# Shaping a Minibinder Against Mycothiol Acetyltransferase

The target is mycothiol acetyltransferase from Vibrionales, or possibly one domain of it: MQIRNAKVTDISSILELSMQINRQHHLGAPMVFAPASHGLADSEEYWLGLMLDPVGTFLVAVDAQQVVGFLVGKVTQNKGVSFIQSHKIARVNTIVVNDQVQSQGVGKALMKSFNQWAQASGAIELRLEVMEFNQQAKGFYESLGMETQSRTMSMRFEEN

The starting binder is a helical protein of 83 residues: GIKKYVKKVLKEVMKLVNEMESKLEKLSKKDFASQIKSDDLENLEKLYKNAVSVFEDIPEAKEFLERFKKIYEKYLELREKAQ

A model of the two together, with the target as the first chain:
């Protein structure tokens, strides 16, 4: 299993993996996430754009010539708000591992490579968002030493 | 042939490369090499390295990558002279 930068020829595998995570999110939080798309055209450009982002990185995990997971993230600095610290912060946009390749350490390897890139880019903190329904992912992130920093609270208004 | 979405993204990156080339030409004429910000060059370098990796297996991108390399090398030369 190897971690490398994404190539344009990885797009179809990235789309398949993204459908997995989109489906998971729709099932777990249908009020937030629409059903997974079956179309490919506009989604290819989105992921390719992220591959080219100069402040980001796009990593794929490859096993036996098959892409089995990916991670895309970036390092940003909040310079526009004087009352917020202006440190560089690494942010994971998306991480997904093929659900057929369980317990192989793919997610840990992707995160390790991202953390190395982020620190080399000057980030002093790693942040990501995980939905409350996803206790398995939360447990994974906690095992890497991450802690809850904030919570997004929501309430649905009744229809009538 | 190359897929439609690859052609579309290559056009958008080429637009950025053309803007960078125009900026480089202006800086050379006015001898404002000291106005090349380190962030601008760092972003140009990262974009070039990303493009090389992303389009590695795409023969239709070869001419674009060669042009991009020349522009990046010109920026490096101007930065060195500004020090």
């Amino acid at each position: 299993m190897q971690i490398r930068n994404a190539k344009v020829t990885d797009i179809s595998s990235i789309l398949e993996l993204s459908m997995q995570i989109n489906r998971q999110h729709h099932l777990g939080a249908p009020m937030v996430f629409a059903p997974a798309s079956h179309g490919l055209a506009d989604s290819e450009e989105y992921w390719l754009g992220l591959m080219l982002d100069p402040v980001g990185t796009f990593l794929v995990a490859v096993d036996a010539q098959q892409v089995v997971g990916f991670l895309v993230g970036k390092v940003t600095q909040n310079k526009g708000v004087s009352f917020i610290q202006s440190h560089k912060i690494a942010r994971v946009n998306t991480i997904v591992v093929n659900d057929q390749v369980q317990s192989q350490g793919v997610g840990k390897a992707l995160m390790k490579s991202f953390n190395q890139w982020a620190q080399a880019s000057g980030a002093i903190e790693l942040r990501l968002e995980v939905m409350e329904f996803n206790q398995q992912a939360k447990g994974f992130y906690e095992s890497l030493g991450m802690e809850t920093q904030s919570r997004t609270m929501s309430m649905r208004f009744e229809e009538n | 042939g190359i897929k439609k979405y690859v052609k579309k993204v290559l056009k958008e990156v080429m637009k950025l490369v053309n803007e960078m080339e125009s900026k480089l030409e202006k800086l050379s004429k006015k001898d404002f090499a000291s106005q090349i910000k380190s962030d601008d060059l760092e972003n140009l370098e990262k974009l070039y390295k990303n493009a090389v990796s992303v389009f590695e297996d795409i023969p239709e991108a070869k001419e674009f990558l060669e042009r991009f390399k020349k522009i990046y090398e010109k920026y490096l030369e101007l930065r060195e002279k500004a020090q």

On the target, the site includes a hydrophobic patch formed by the helical residues Val8, Ile11, Leu48, Met51 and Leu52. Around it lie the acidic Glu44 and Glu45, the segment from Asn5 to Lys7, and the stretch from Asp53 to Gly56 near Trp117. The binder meets this surface with its first two helices and the loop after helix 2. Below, residues belong to the binder unless assigned to the target. All structures and outcomes here are computed predictions, untested by experiment.

## The helical face and its surroundings

The first variant combines Tyr5Arg and Lys46Leu, and it is predicted to bind worse than the start. In helix 1, Tyr5 rests against the target's Ile11 and Glu44; arginine forms a salt bridge with that glutamate but gives up the isoleucine. In helix 2, leucine preserves the contact of Lys46 with target Pro54, while elsewhere Asp57 loses its salt bridge to target Lys7. The new charge pair may not repay the lost aromatic packing, although either substitution could be responsible.

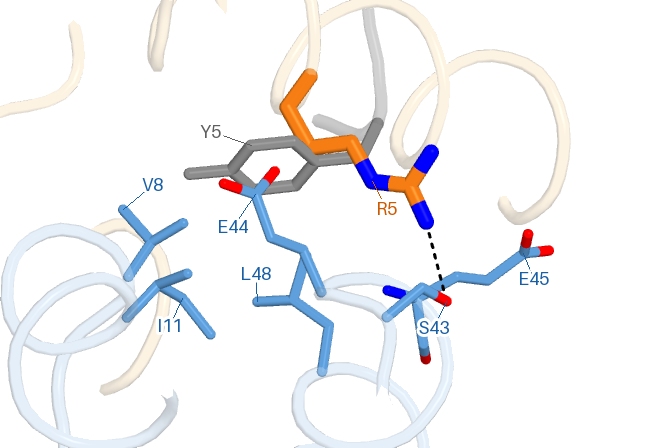
Tyr5Arg near target Ile11, Glu44 and Leu48, with the old side chain in gray, the new one in orange and target residues in blue. Only one of the repeated predictions is pictured each time, with dashes for its possible hydrogen bonds; the text goes by what most predictions agree on, which may be fewer bonds.

Leu47Tyr, in helix 2, is predicted to be neutral. Leucine lies against target Leu52, whereas tyrosine meets target Pro54, which Asn43 now also touches. One contact seems to offset another, and the starting design is retained.

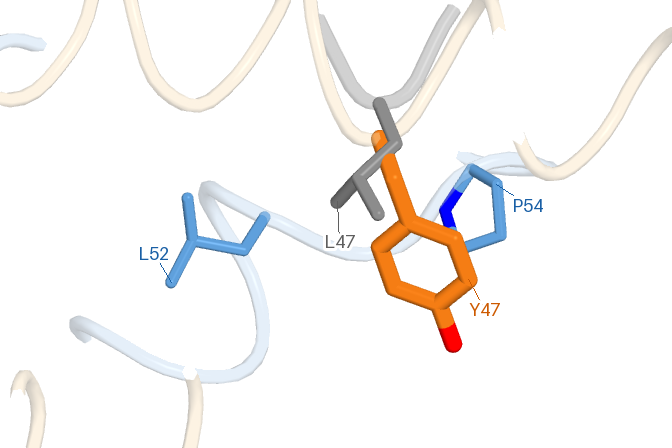
Leu47Tyr beside target Leu52 and Pro54.

With Val6Tyr and Phe55Leu together, the modelled interaction gets much weaker. Val6 in helix 1 grazes target Val8, and Phe55 in helix 2 leans on target Leu52, but neither replacement keeps a steady contact. Lys8 and Asn50 also lose packing against the target. The hydrophobic fit probably depends on side-chain shape, though this pair cannot separate the two positions.

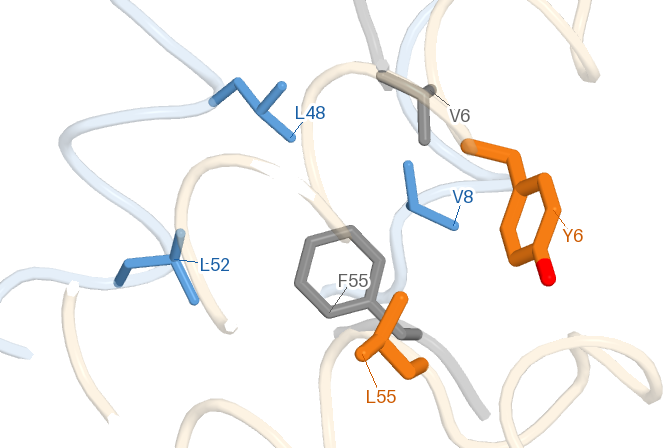
Val6Tyr and Phe55Leu with target Val8, Leu48 and Leu52.

Pairing Glu19Phe in helix 1 with Arg79Lys in helix 3 leaves predicted binding about the same. Neither position engages the target before or after, which likely accounts for the tolerance. The pair is not carried forward.

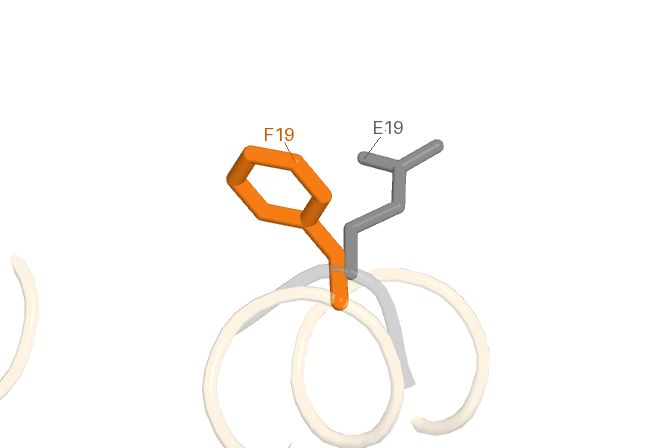
Glu19Phe, with no target residue close enough to show.

## Helix 2 along the target's loops

The combination of Lys46Leu and Asn50Glu is expected to hurt severely. In the starting design, Lys46 touches target Pro54, while Asn50 contacts target Leu52 and hydrogen-bonds to the backbone of target Asp53. The variant cannot be placed reliably on the target, so its contacts are unknown. Glutamate lacks the donor group of asparagine and would bring negative charge near an aspartate, a plausible cause that remains entangled with the change at position 46.

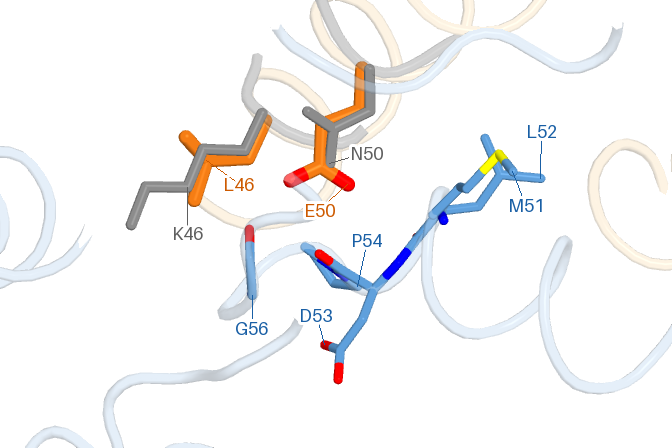
Asn50Glu and Lys46Leu near target Leu52, Asp53 and Pro54.

Lys46Asn alone is predicted to boost binding. Asparagine keeps the contact with target Pro54 and adds hydrogen bonds to the backbone of target Pro54 and Gly56, as well as to target Trp117. Its short amide can both donate and accept, which appears to suit these groups better than a long, flexible lysine. Elsewhere, Tyr5 and Val13 gain hydrophobic contacts and Glu42 pairs with target Lys88, although Asn50 loses some packing and Asp57 its salt bridge. This variant becomes the best design so far.

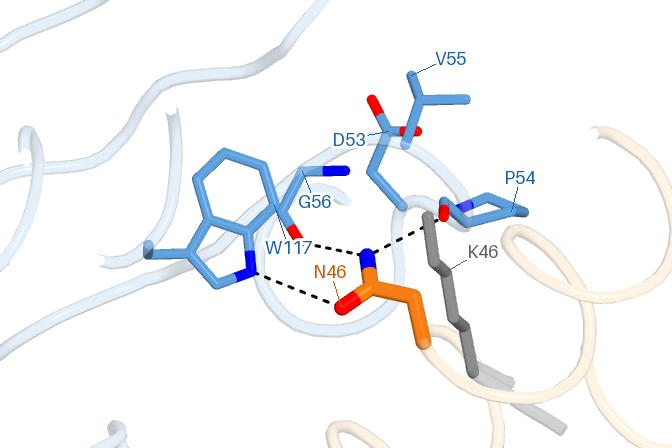
Lys46Asn among target Pro54, Gly56 and Trp117.

On this new background, Val54Glu is predicted to be strongly deleterious. Both residues make a main-chain hydrogen bond with target Val8 and touch target Met51, but glutamate loses valine's contact with target Leu52. Polar links from Asn50, Ser53 and Glu56 disappear too. A charge on the hydrophobic patch probably unsettles this whole stretch.

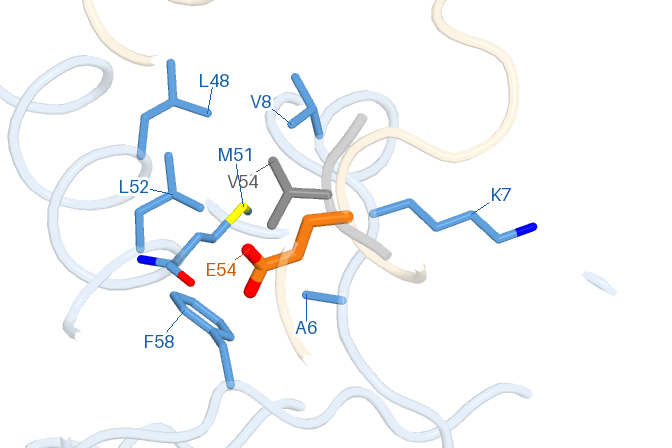
Val54Glu facing target Val8, Met51 and Leu52.

## The polar rim

The variant carrying Asp31Glu and Glu42Lys is predicted to bind better. Position 31, in a loop, has no steady target contact in either form. In helix 2, Lys42 gives up the salt bridge that Glu42 makes with target Lys88, and Asp39 loses one with target Lys79. These contacts do not explain the gain, and neither substitution can be credited alone. Both join Lys46Asn in the best design so far.

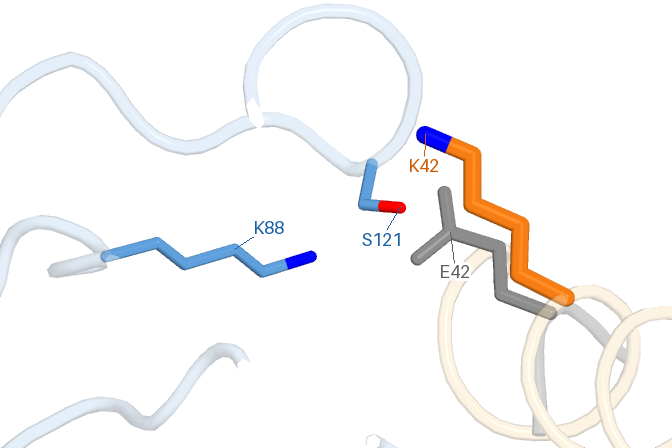
Glu42Lys near target Lys88 and Ser121.

Adding Ser38Glu makes no appreciable difference to the modelled interaction. Neither side chain at this helix 2 position holds on to the target. Tyr5 gains contact with target Ile11 as Leu16 leaves target Pro54, perhaps an even exchange, and the substitution is not kept.

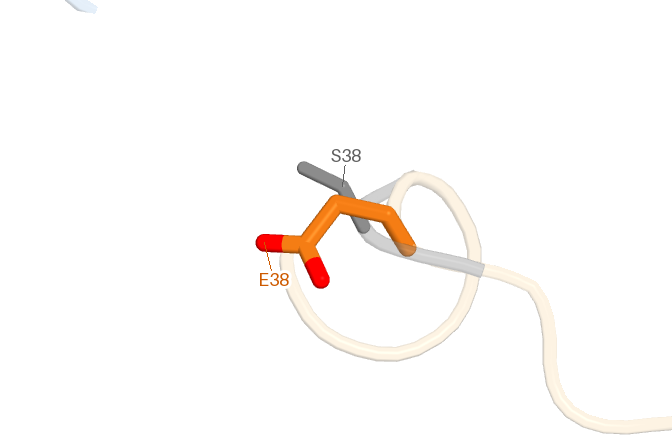
Ser38Glu, with no target residue near enough to draw.

Together, Lys8Glu and Ser53Glu are predicted to diminish binding sharply. Lys8, in helix 1, lies along target Glu45 and forms a salt bridge with it; glutamate loses both interactions and may be repelled. Ser53, in helix 2, hydrogen-bonds to the backbone of target Asn5 and Ala6, whereas Glu53 touches and bonds to the asparagine only. Either the charge reversal or the loss of serine's close backbone fit could dominate.

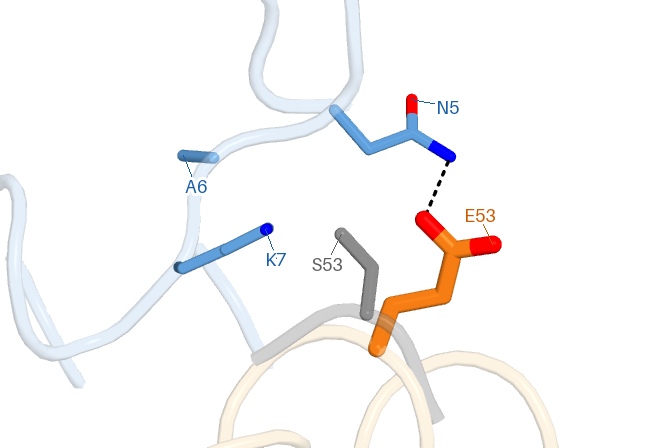
Ser53Glu alongside target Asn5, Ala6 and Lys7.

Glu45Lys, in the binder's helix 2, is expected to hurt. Neither residue makes steady target contact, so there is no direct explanation. Among several shifts elsewhere, Asp39 and Asp57 gain salt bridges, while Tyr5 parts from target Leu48 and Leu16 from target Pro54.

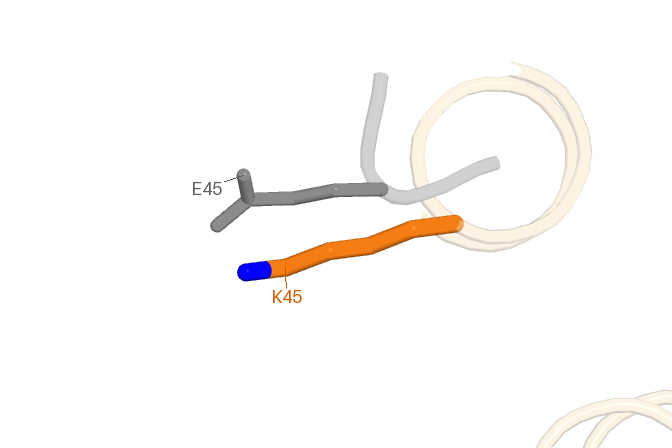
Binder substitution Glu45Lys, with no target residue within drawing range.

## In and around the hydrophobic patch

The modelled interaction gets far weaker with Phe55Met. The phenyl ring sits against target Leu52, but methionine finds no lasting contact, and neighboring Glu56 loses its salt bridge to target Lys7. Leucine also loses the contact in the earlier paired variant, suggesting that the ring's breadth and rigidity matter beyond simple hydrophobicity.

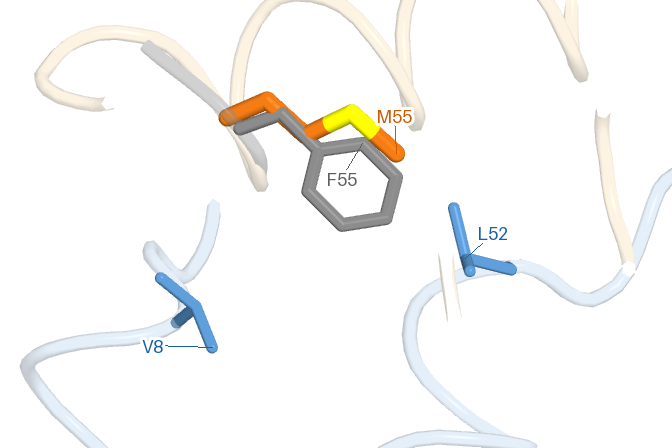
Phe55Met near target Val8 and Leu52.

Val6Phe is predicted to bind much worse than the best design so far. There, Val6 nestles against target Val8. Phenylalanine loses this contact despite its greater size, and Tyr5 and Leu16 lose packing along the same helix. As with tyrosine earlier, an aromatic ring may be too bulky to let helix 1 seat properly.

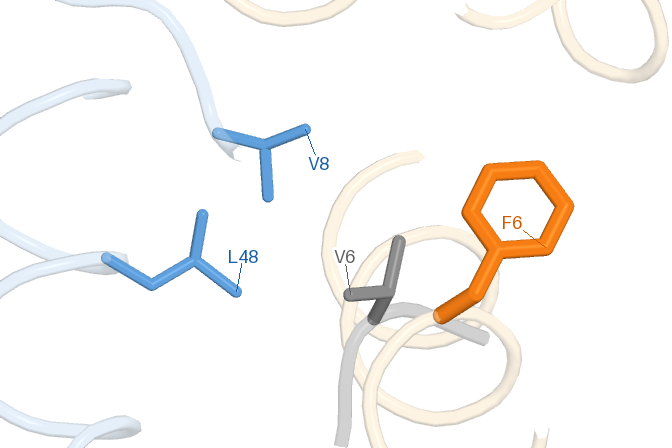
Val6Phe near target Val8 and Leu48.

The pair Ser53Asn and Asp57Asn is predicted to diminish binding. Asn53 keeps the backbone hydrogen bond to target Ala6, but exchanges the bond to target Asn5 for one to target Lys7. In the loop, Asn57 loses aspartate's fleeting contact with that lysine. Both replacements tried for Ser53 reduce its backbone bonding, hinting that a small hydroxyl fits best, although neither is examined alone.

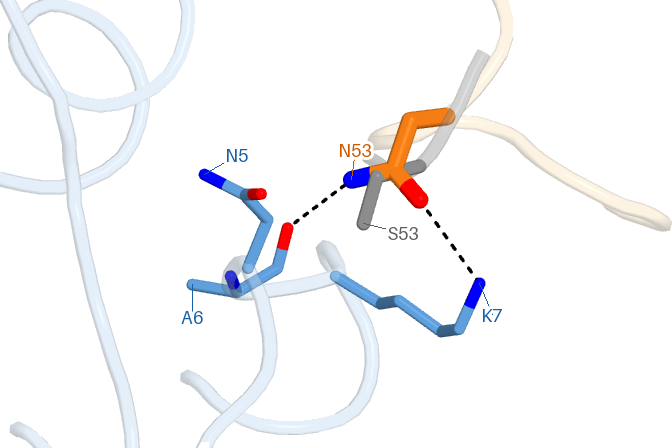
Ser53Asn beside target Asn5, Ala6 and Lys7.

Ala51Lys, in helix 2, is predicted to be highly deleterious. Alanine only brushes target Leu52. Lysine presses against the target's Met51 and Leu52 and hydrogen-bonds to its backbone at Met51, Asp53 and Gly56. However, the binder shifts, and despite some new helix 1 contacts, Tyr5, Lys8 and Val9 lose their packing with target Glu44, Glu45 and Leu48, respectively. The long side chain apparently gains local contacts at the expense of the wider fit.

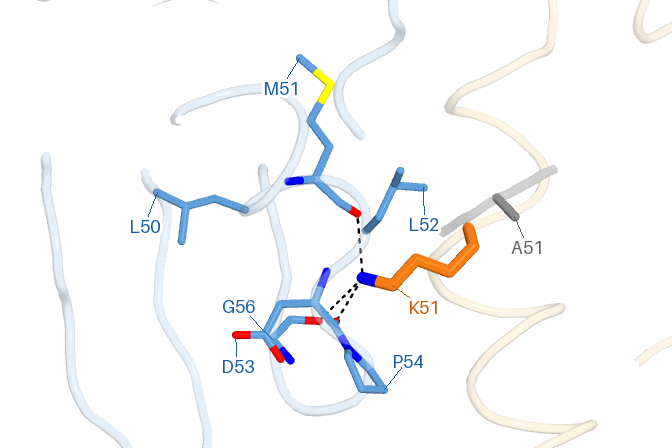
Ala51Lys with target Met51, Leu52, Asp53 and Gly56.

## The interface as a whole

The best design overall carries Asp31Glu, Glu42Lys and Lys46Asn, and is predicted to bind far better than the start: GIKKYVKKVLKEVMKLVNEMESKLEKLSKKEFASQIKSDDLKNLENLYKNAVSVFEDIPEAKEFLERFKKIYEKYLELREKAQ

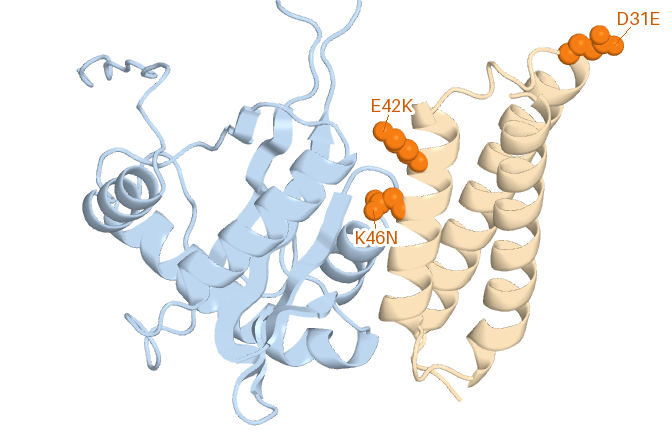
The final complex, with the target in pale blue, the binder in pale orange and side chains that differ from the start as orange spheres.

The predictions favor a closely fitted hydrophobic center. Val6 and Ile58 cover target Val8, Tyr5 and Val9 meet target Leu48, and Val13, Leu47, Val54 and Phe55 surround target Leu52. Single substitutions support a compact side chain at position 6, a small one at 51, a nonpolar one at 54 and an aromatic ring at 55.

Around this center, the models favor short, neutral polar residues that bond to the target's backbone: most clearly Asn46, and more tentatively Asn50 and Ser53. Lys8, Asp39 and Glu56 complement the charges of target Glu45, Lys88 and Lys7, respectively, although an extra salt bridge does not reliably improve predicted binding. The changes to avoid are added bulk at 6 or 51, negative charge at 54, loss of the ring at 55 and, on the weaker evidence of paired substitutions, glutamate at 8, 50 or 53.